Exploring a nanobody's interface with a DUF3805 protein

The starting design is a nanobody that sits against helices, strands and loops of a DUF3805 domain-containing protein from Bacillota.

Target: MKTYKLPCDWQISIPDNWQGEYDKDDGQCVFYPDNSDLTIRITPFHAERDGVPAPIEVMENAYIRTIPMSAKLRDAHLLNPDGFTVRMYEGTLLEEGKRVYVIYIGYYSAGELLSINVYGTNKTECEQALNIIKTVKMRCFENEKGDRGETI

Starting nanobody: QVQLVESGGGLVQAGASLRLSCAASGSISDSGMQVFGWYRQAPGKQRELVAAITVKNGGTNYADSVKGRFTISRDRAKNMVYLQMNSLKPEDTAVYYCNFLGLFYPDYDDSWGQGTQVTVSS

Co-folded model of the target and the binder:
């Protein structure tokens, strides 16, 4: 596993044989294995006004309003990032005649939002990707210089 | 902050159509976390989301009670947001509000219009 430093002091640990890149057009970090269409897309946001973090409801509402109405809320207690509310949805897309499974994950606190989407045509792979999502944390508690992950 | 002015409300018969307009002024970026919404509030009820449209990709979201009857759209060039309301029912009677909710580092915007009355008679 390699630990990647994401924007806004987030980090994630990714399997060594996966690729990681930054998509400038969408403003997202993208992670994927070599031999699958499985993809994890991650976008962090920060918002404040006059040094006061945006209310958590603002962060949640901005994200949730973009989730398809057909997506179903599911239990997210196993994702448990310290200091954040987590919400998870699942659904499907039709893309070039193929059914694509999607897991939508949002981590919210006052002034902070991490948006994570897991895409793939194999549902079992999408579910197994949650083991990678479990490694997500905000680095605000780290103050040591050793063992830092790759910057993406 | 974005400033919003709604128009197009009125009194109509059940089964009619109506188009609400929301004129937006101010800076709007193509961030995926910037969303326009139409809300409504009937007398004695809480304000509820009716439809939303994401600025970046035009993705739309609808309340179950209006799905298939209402359409939200945006004219980017005119900076207008519309709510096309078809097959109107007396239950659609409410004050309709335009909202903009945007996250843009480091700031955010949660702006509301003054509202426009829609009344649907049987």

Residues are numbered sequentially along each chain, without an antibody scheme. In the binder's CDR3 loop, L101 and L103 rest against the helix around target A62, while Y108 lies beside target A54 and P55. Binder Y39 and N99 hydrogen-bond to target R65, and binder D107 forms a salt bridge with target R49. All structures here are modeled, so every effect on binding is a prediction rather than a measurement.

What do S31D and L103K do, given that binder S31 has no steady contact and L103 touches target F45, M59 and A62?

Prediction: Binding is expected to be far weaker, and the starting design remains the incumbent, or best so far. No reliable pose emerges. Burying lysine's charge in a nonpolar patch is a plausible cause, though S31D is not tested separately.

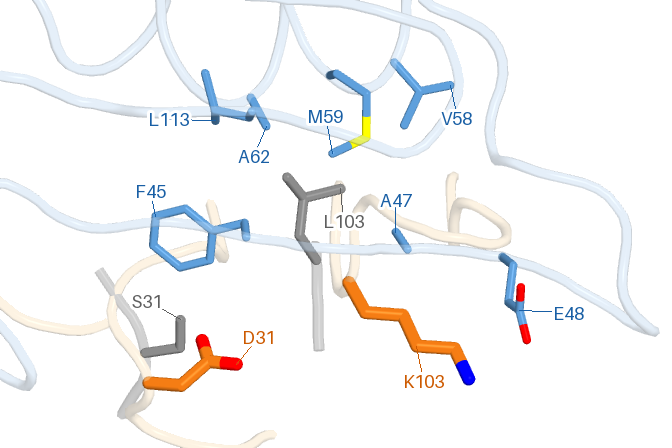
L103K and S31D overlaid on the earlier pose near target F45, M59 and A62, with old side chains gray, new ones orange and target residues blue. In every panel, a dashed line is a polar contact in that particular model; some don't hold up in repeat predictions, and the text doesn't count them.

Binder M33 touches target F45, A62, Y63 and L113, binder L101 touches target N61 and A62, and binder F104 has no steady partner. How do M33L, L101I and F104T fare?

Prediction: Predicted affinity is higher, making this variant the incumbent. L33 meets target F45, A62 and T66, I101 adds target R65, and T104 stays free, while binder N61 loses its hydrogen bond to target M69. The branched side chains may fit the helix better, but no mutation can be credited alone.

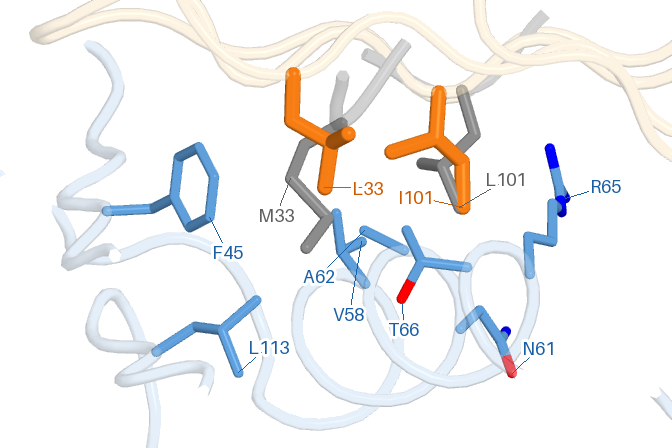
M33L and L101I beside target F45, A62, R65 and T66.

What about Y105P, Y108F and D110E? Binder Y105 rests on target H46, D110 on target V58, and Y108 among target A47, E48, R49, A54, P55 and V58.

Prediction: The variant scores far below the incumbent. F108 keeps the tyrosine's contacts, but P105 only grazes target F45 and H46, and E110 scarcely reaches V58. Looser packing at binder 105 or 110 may be responsible.

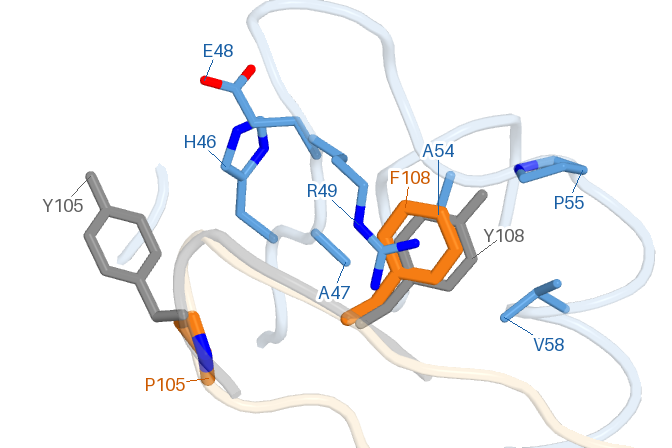
Y108F and Y105P near target H46, R49, A54 and V58.

Binder K56 hydrogen-bonds to the backbone of target D25, and Y108 occupies the pocket by target A54. What happens with K56R and Y108F?

Prediction: Predicted affinity is essentially unchanged, so the incumbent stays. R56 keeps the bond and adds contact with target D26, while F108 preserves the pocket contacts. The tyrosine hydroxyl appears dispensable.

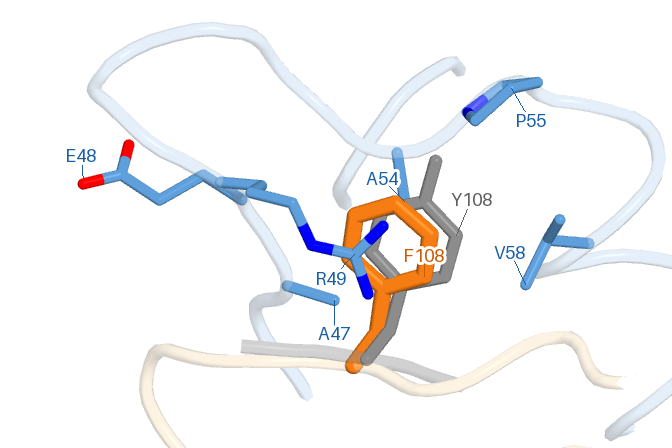
Y108F among target A47, R49, A54 and P55.

Binder I101 touches target N61, A62 and R65, P106 shares a backbone hydrogen bond with target E48, and D109 brushes target R49. What follows from I101D, P106K and D109Y?

Prediction: The set is expected to hurt badly and is dropped. No dependable pose is found, possibly because aspartate puts a charge where isoleucine supplied nonpolar packing.

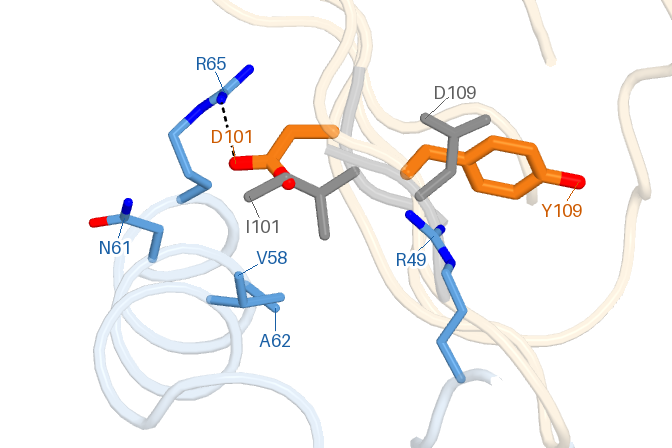
I101D and D109Y with target R49, N61, A62 and R65.

How does P106R combine with Y108F, changing the proline against target E48 and the ring beside target A54?

Prediction: This variant is predicted to bind more tightly and becomes the incumbent. R106 only skims target E48 and R49, and F108 keeps the pocket except for V58. Binder N61 gains hydrogen bonds to the backbone of target I67 and M69, while binder L103 trades target F45 for A47. Since arginine contributes little direct contact, the gain may reflect a resettling of the interface.

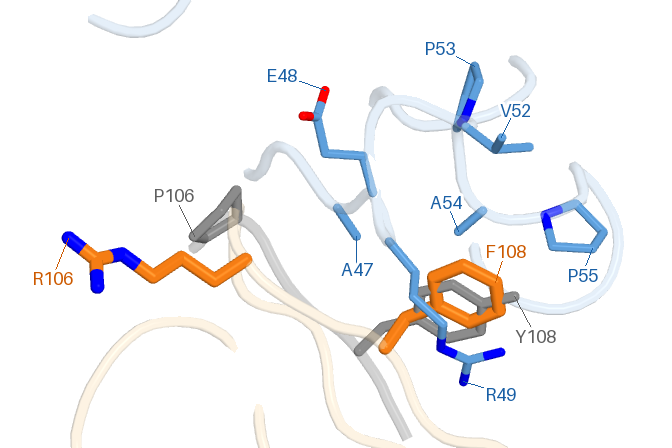
Y108F and P106R near target E48, R49, A54 and P55.

Binder I101 lies against target A62, F108 in its pocket, and D110 against target V58. What do I101Y, F108S and D110Y bring?

Prediction: Predicted affinity is far lower, and the incumbent stands. The placement is uncertain, but serine probably leaves the pocket underfilled, and the tyrosines may crowd the helix.

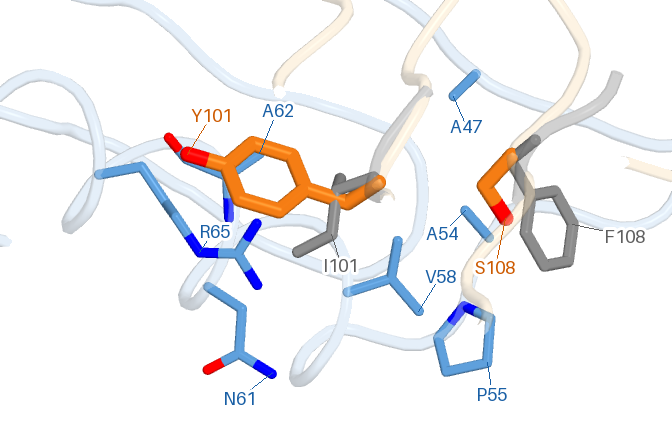
F108S and I101Y overlaid on the earlier pose near target A54, P55, A62 and R65.

Binder N61 hydrogen-bonds to the backbone of target R65, I67 and M69, while binder R106 and F108 lie by target E48 and R49. How do N61L, R106Y and F108H compare?

Prediction: The variant is predicted to bind more weakly and is set aside. L61 touches target T66 and P68, but its side chain cannot hydrogen-bond. Y106 stays peripheral, and H108 loses target A47 and P55 while gaining V58. These losses seem to outweigh a new backbone bond between binder Y105 and target E48.

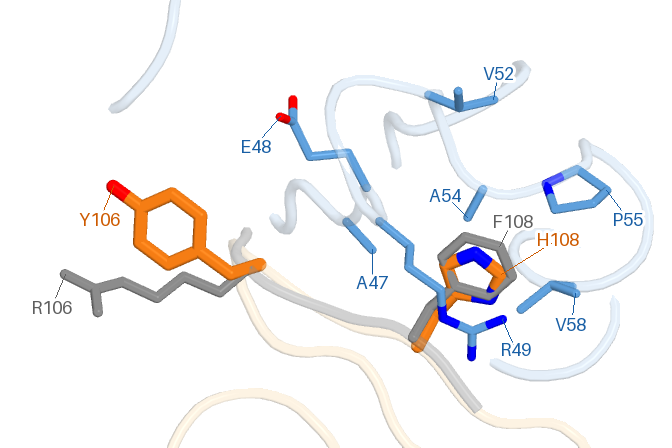
F108H and R106Y beside target E48, R49, A54 and V58.

What of L33V, L103Q and Y105L? Binder L33 touches target F45, A62 and T66, L103 touches target A47, M59 and A62, and Y105 touches target H46.

Prediction: This combination scores far below the incumbent and has no trustworthy pose. A shorter valine and a polar glutamine could both undermine the nonpolar center of the interface.

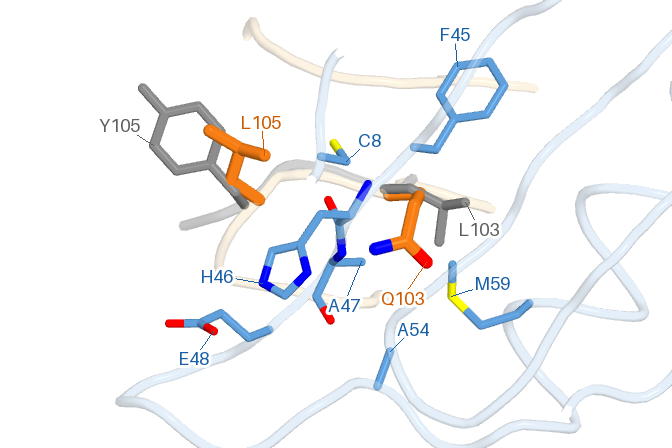
L103Q and Y105L overlaid on the earlier pose near target H46, A47 and M59.

Binder K56 now only brushes the target from K24 to G27, and Y105 still rests on target H46. What do K56R and Y105P do together?

Prediction: The pair is expected to help and joins the incumbent. R56 hydrogen-bonds to the backbone of target K24 and D25 and leans on D26, while P105 lightly touches target H46 and E48. Arginine's several donors may suit this acidic loop, although K56R brought no gain earlier alongside Y108F. Proline's acceptance here points to D110E in the earlier Y105P setback, though the backgrounds differ.

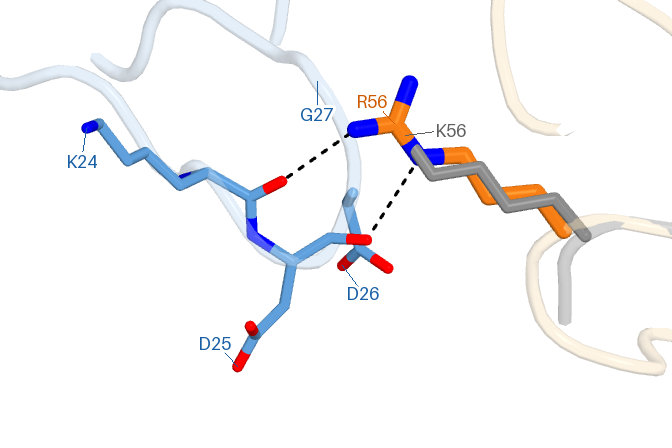
K56R beside target K24, D25, D26 and G27.

Binder L33 sits against target F45, A62 and T66, and binder N61 bonds to the target's backbone around I67. What changes with L33Y and N61V?

Prediction: Predicted affinity is lower, so neither is kept. Y33 retains target F45 and A62 and hydrogen-bonds to the latter's backbone, but V61 has no steady partner, and binder L49 loses target R65. As with leucine, losing the asparagine's bonds is the likely cost.

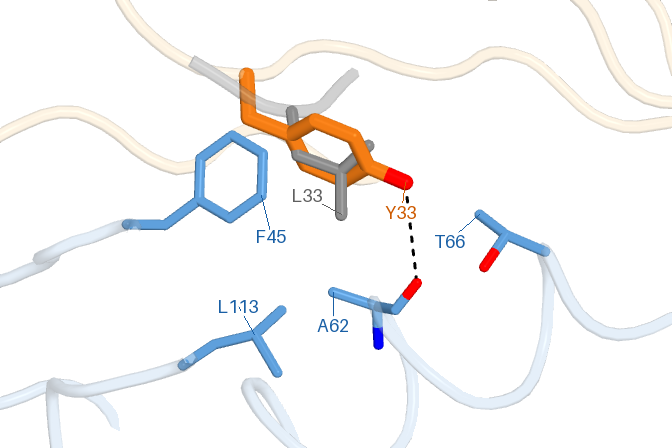
L33Y among target F45, A62, T66 and L113.

Binder G32 grazes target F45, V35 touches target R65, and F108 fills the pocket by target A54. How do G32V, V35K and F108L fare?

Prediction: The variant is predicted to bind far more weakly and is discarded. With no reliable pose, explanations are tentative: lysine may repel target R65, and leucine may fit the pocket less well than a flat ring.

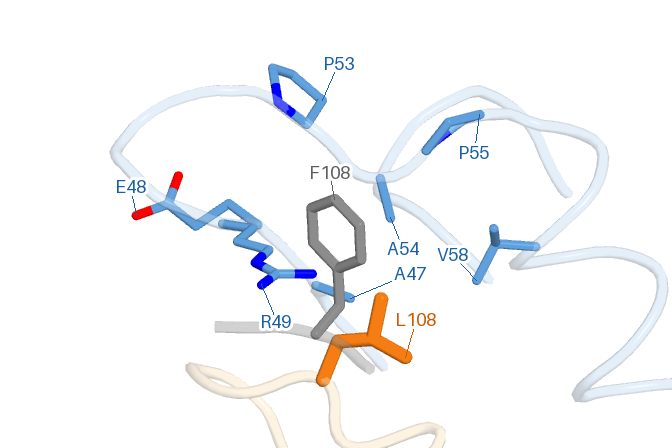
F108L with target A47, R49, A54 and P55.

What if F108L instead accompanies R56M and T104S? Besides the pocket ring, these replace the arginine bonded to target K24 and D25 and a threonine skimming target H46 through E48.

Prediction: The variant scores far below the incumbent, and its pose is unresolved. Methionine cannot reproduce arginine's side-chain hydrogen bonds, which may compound the loss of the ring.

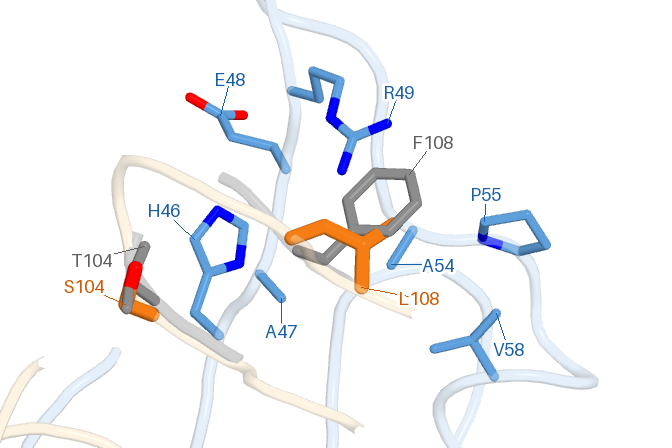
F108L and T104S near target H46, A47, E48 and A54.

Binder R56 holds the target's D25 loop, I101 the target's A62 helix, and F108 the pocket. What results from R56G, I101S and F108G?

Prediction: These mutations are expected to hurt greatly, and none is adopted. No convincing pose forms, probably because the small replacements strip contact from separate parts of the interface.

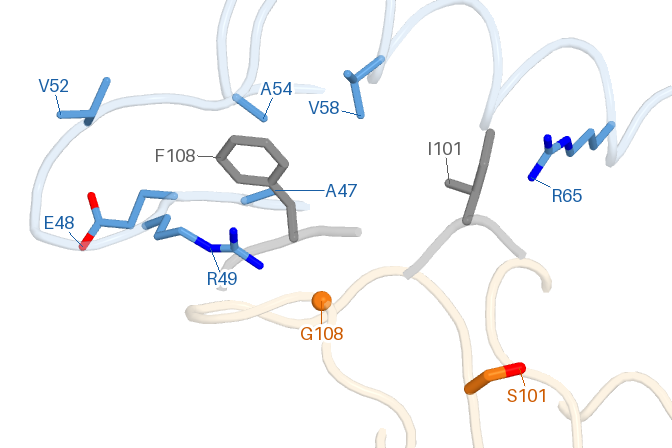
F108G and I101S with target A47, A54, V58 and R65.

Binder N99 hydrogen-bonds to target R65, and L103 touches target A47, M59 and A62. What is the effect of N99D and L103E?

Prediction: Predicted affinity is far lower, with no settled pose, and the incumbent holds. Aspartate could in principle pair with target R65, so burying glutamate seems the likelier problem, echoing the lysine and glutamine variants at binder 103.

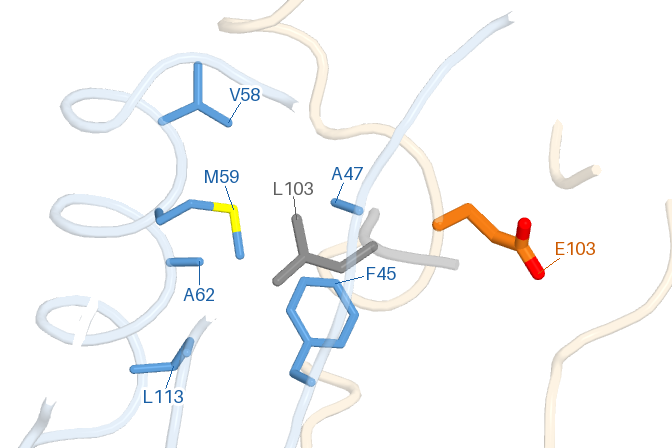
L103E near target F45, A47, M59 and A62.

The best design overall carries M33L, K56R, L101I, F104T, Y105P, P106R and Y108F. It is predicted to bind far more tightly than the start, with a confidently modeled interface.

Final nanobody: QVQLVESGGGLVQAGASLRLSCAASGSISDSGLQVFGWYRQAPGKQRELVAAITVRNGGTNYADSVKGRFTISRDRAKNMVYLQMNSLKPEDTAVYYCNFIGLTPRDFDDSWGQGTQVTVSS

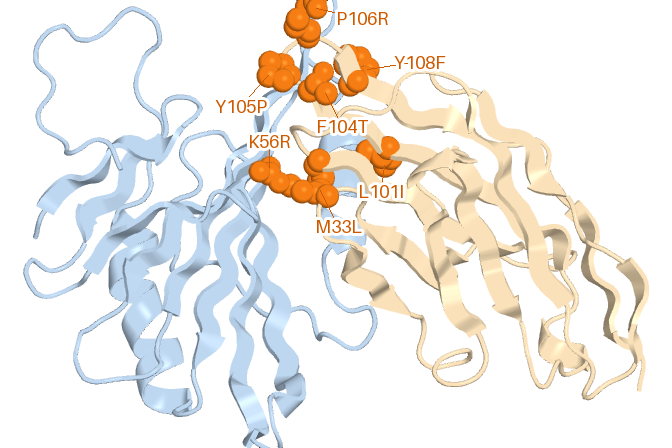
The final complex, with the target pale blue, the binder pale orange and side chains that differ from the start as orange spheres.

Against this target, the predictions favor medium-sized nonpolar side chains around target A62, as at binder L33, I101 and L103, and phenylalanine or tyrosine at binder 108 for the pocket lined by target A47, A54 and P55. Around these they favor polar partners: binder N61 for the backbone of target R65, I67 and M69, and R56 for the target's D25 loop. Binder Y39 and N99 keep their bonds to target R65, as D107 does to target R49, though none is tested alone. Binder positions 104 to 106 appear more accommodating.

The changes to avoid are polar or charged residues at binder 101 and 103, a nonaromatic residue at 108, a nonpolar one at 61 and, less certainly, lysine at 35 or replacement of D110. Because every variant combines mutations, each of these preferences remains an inference.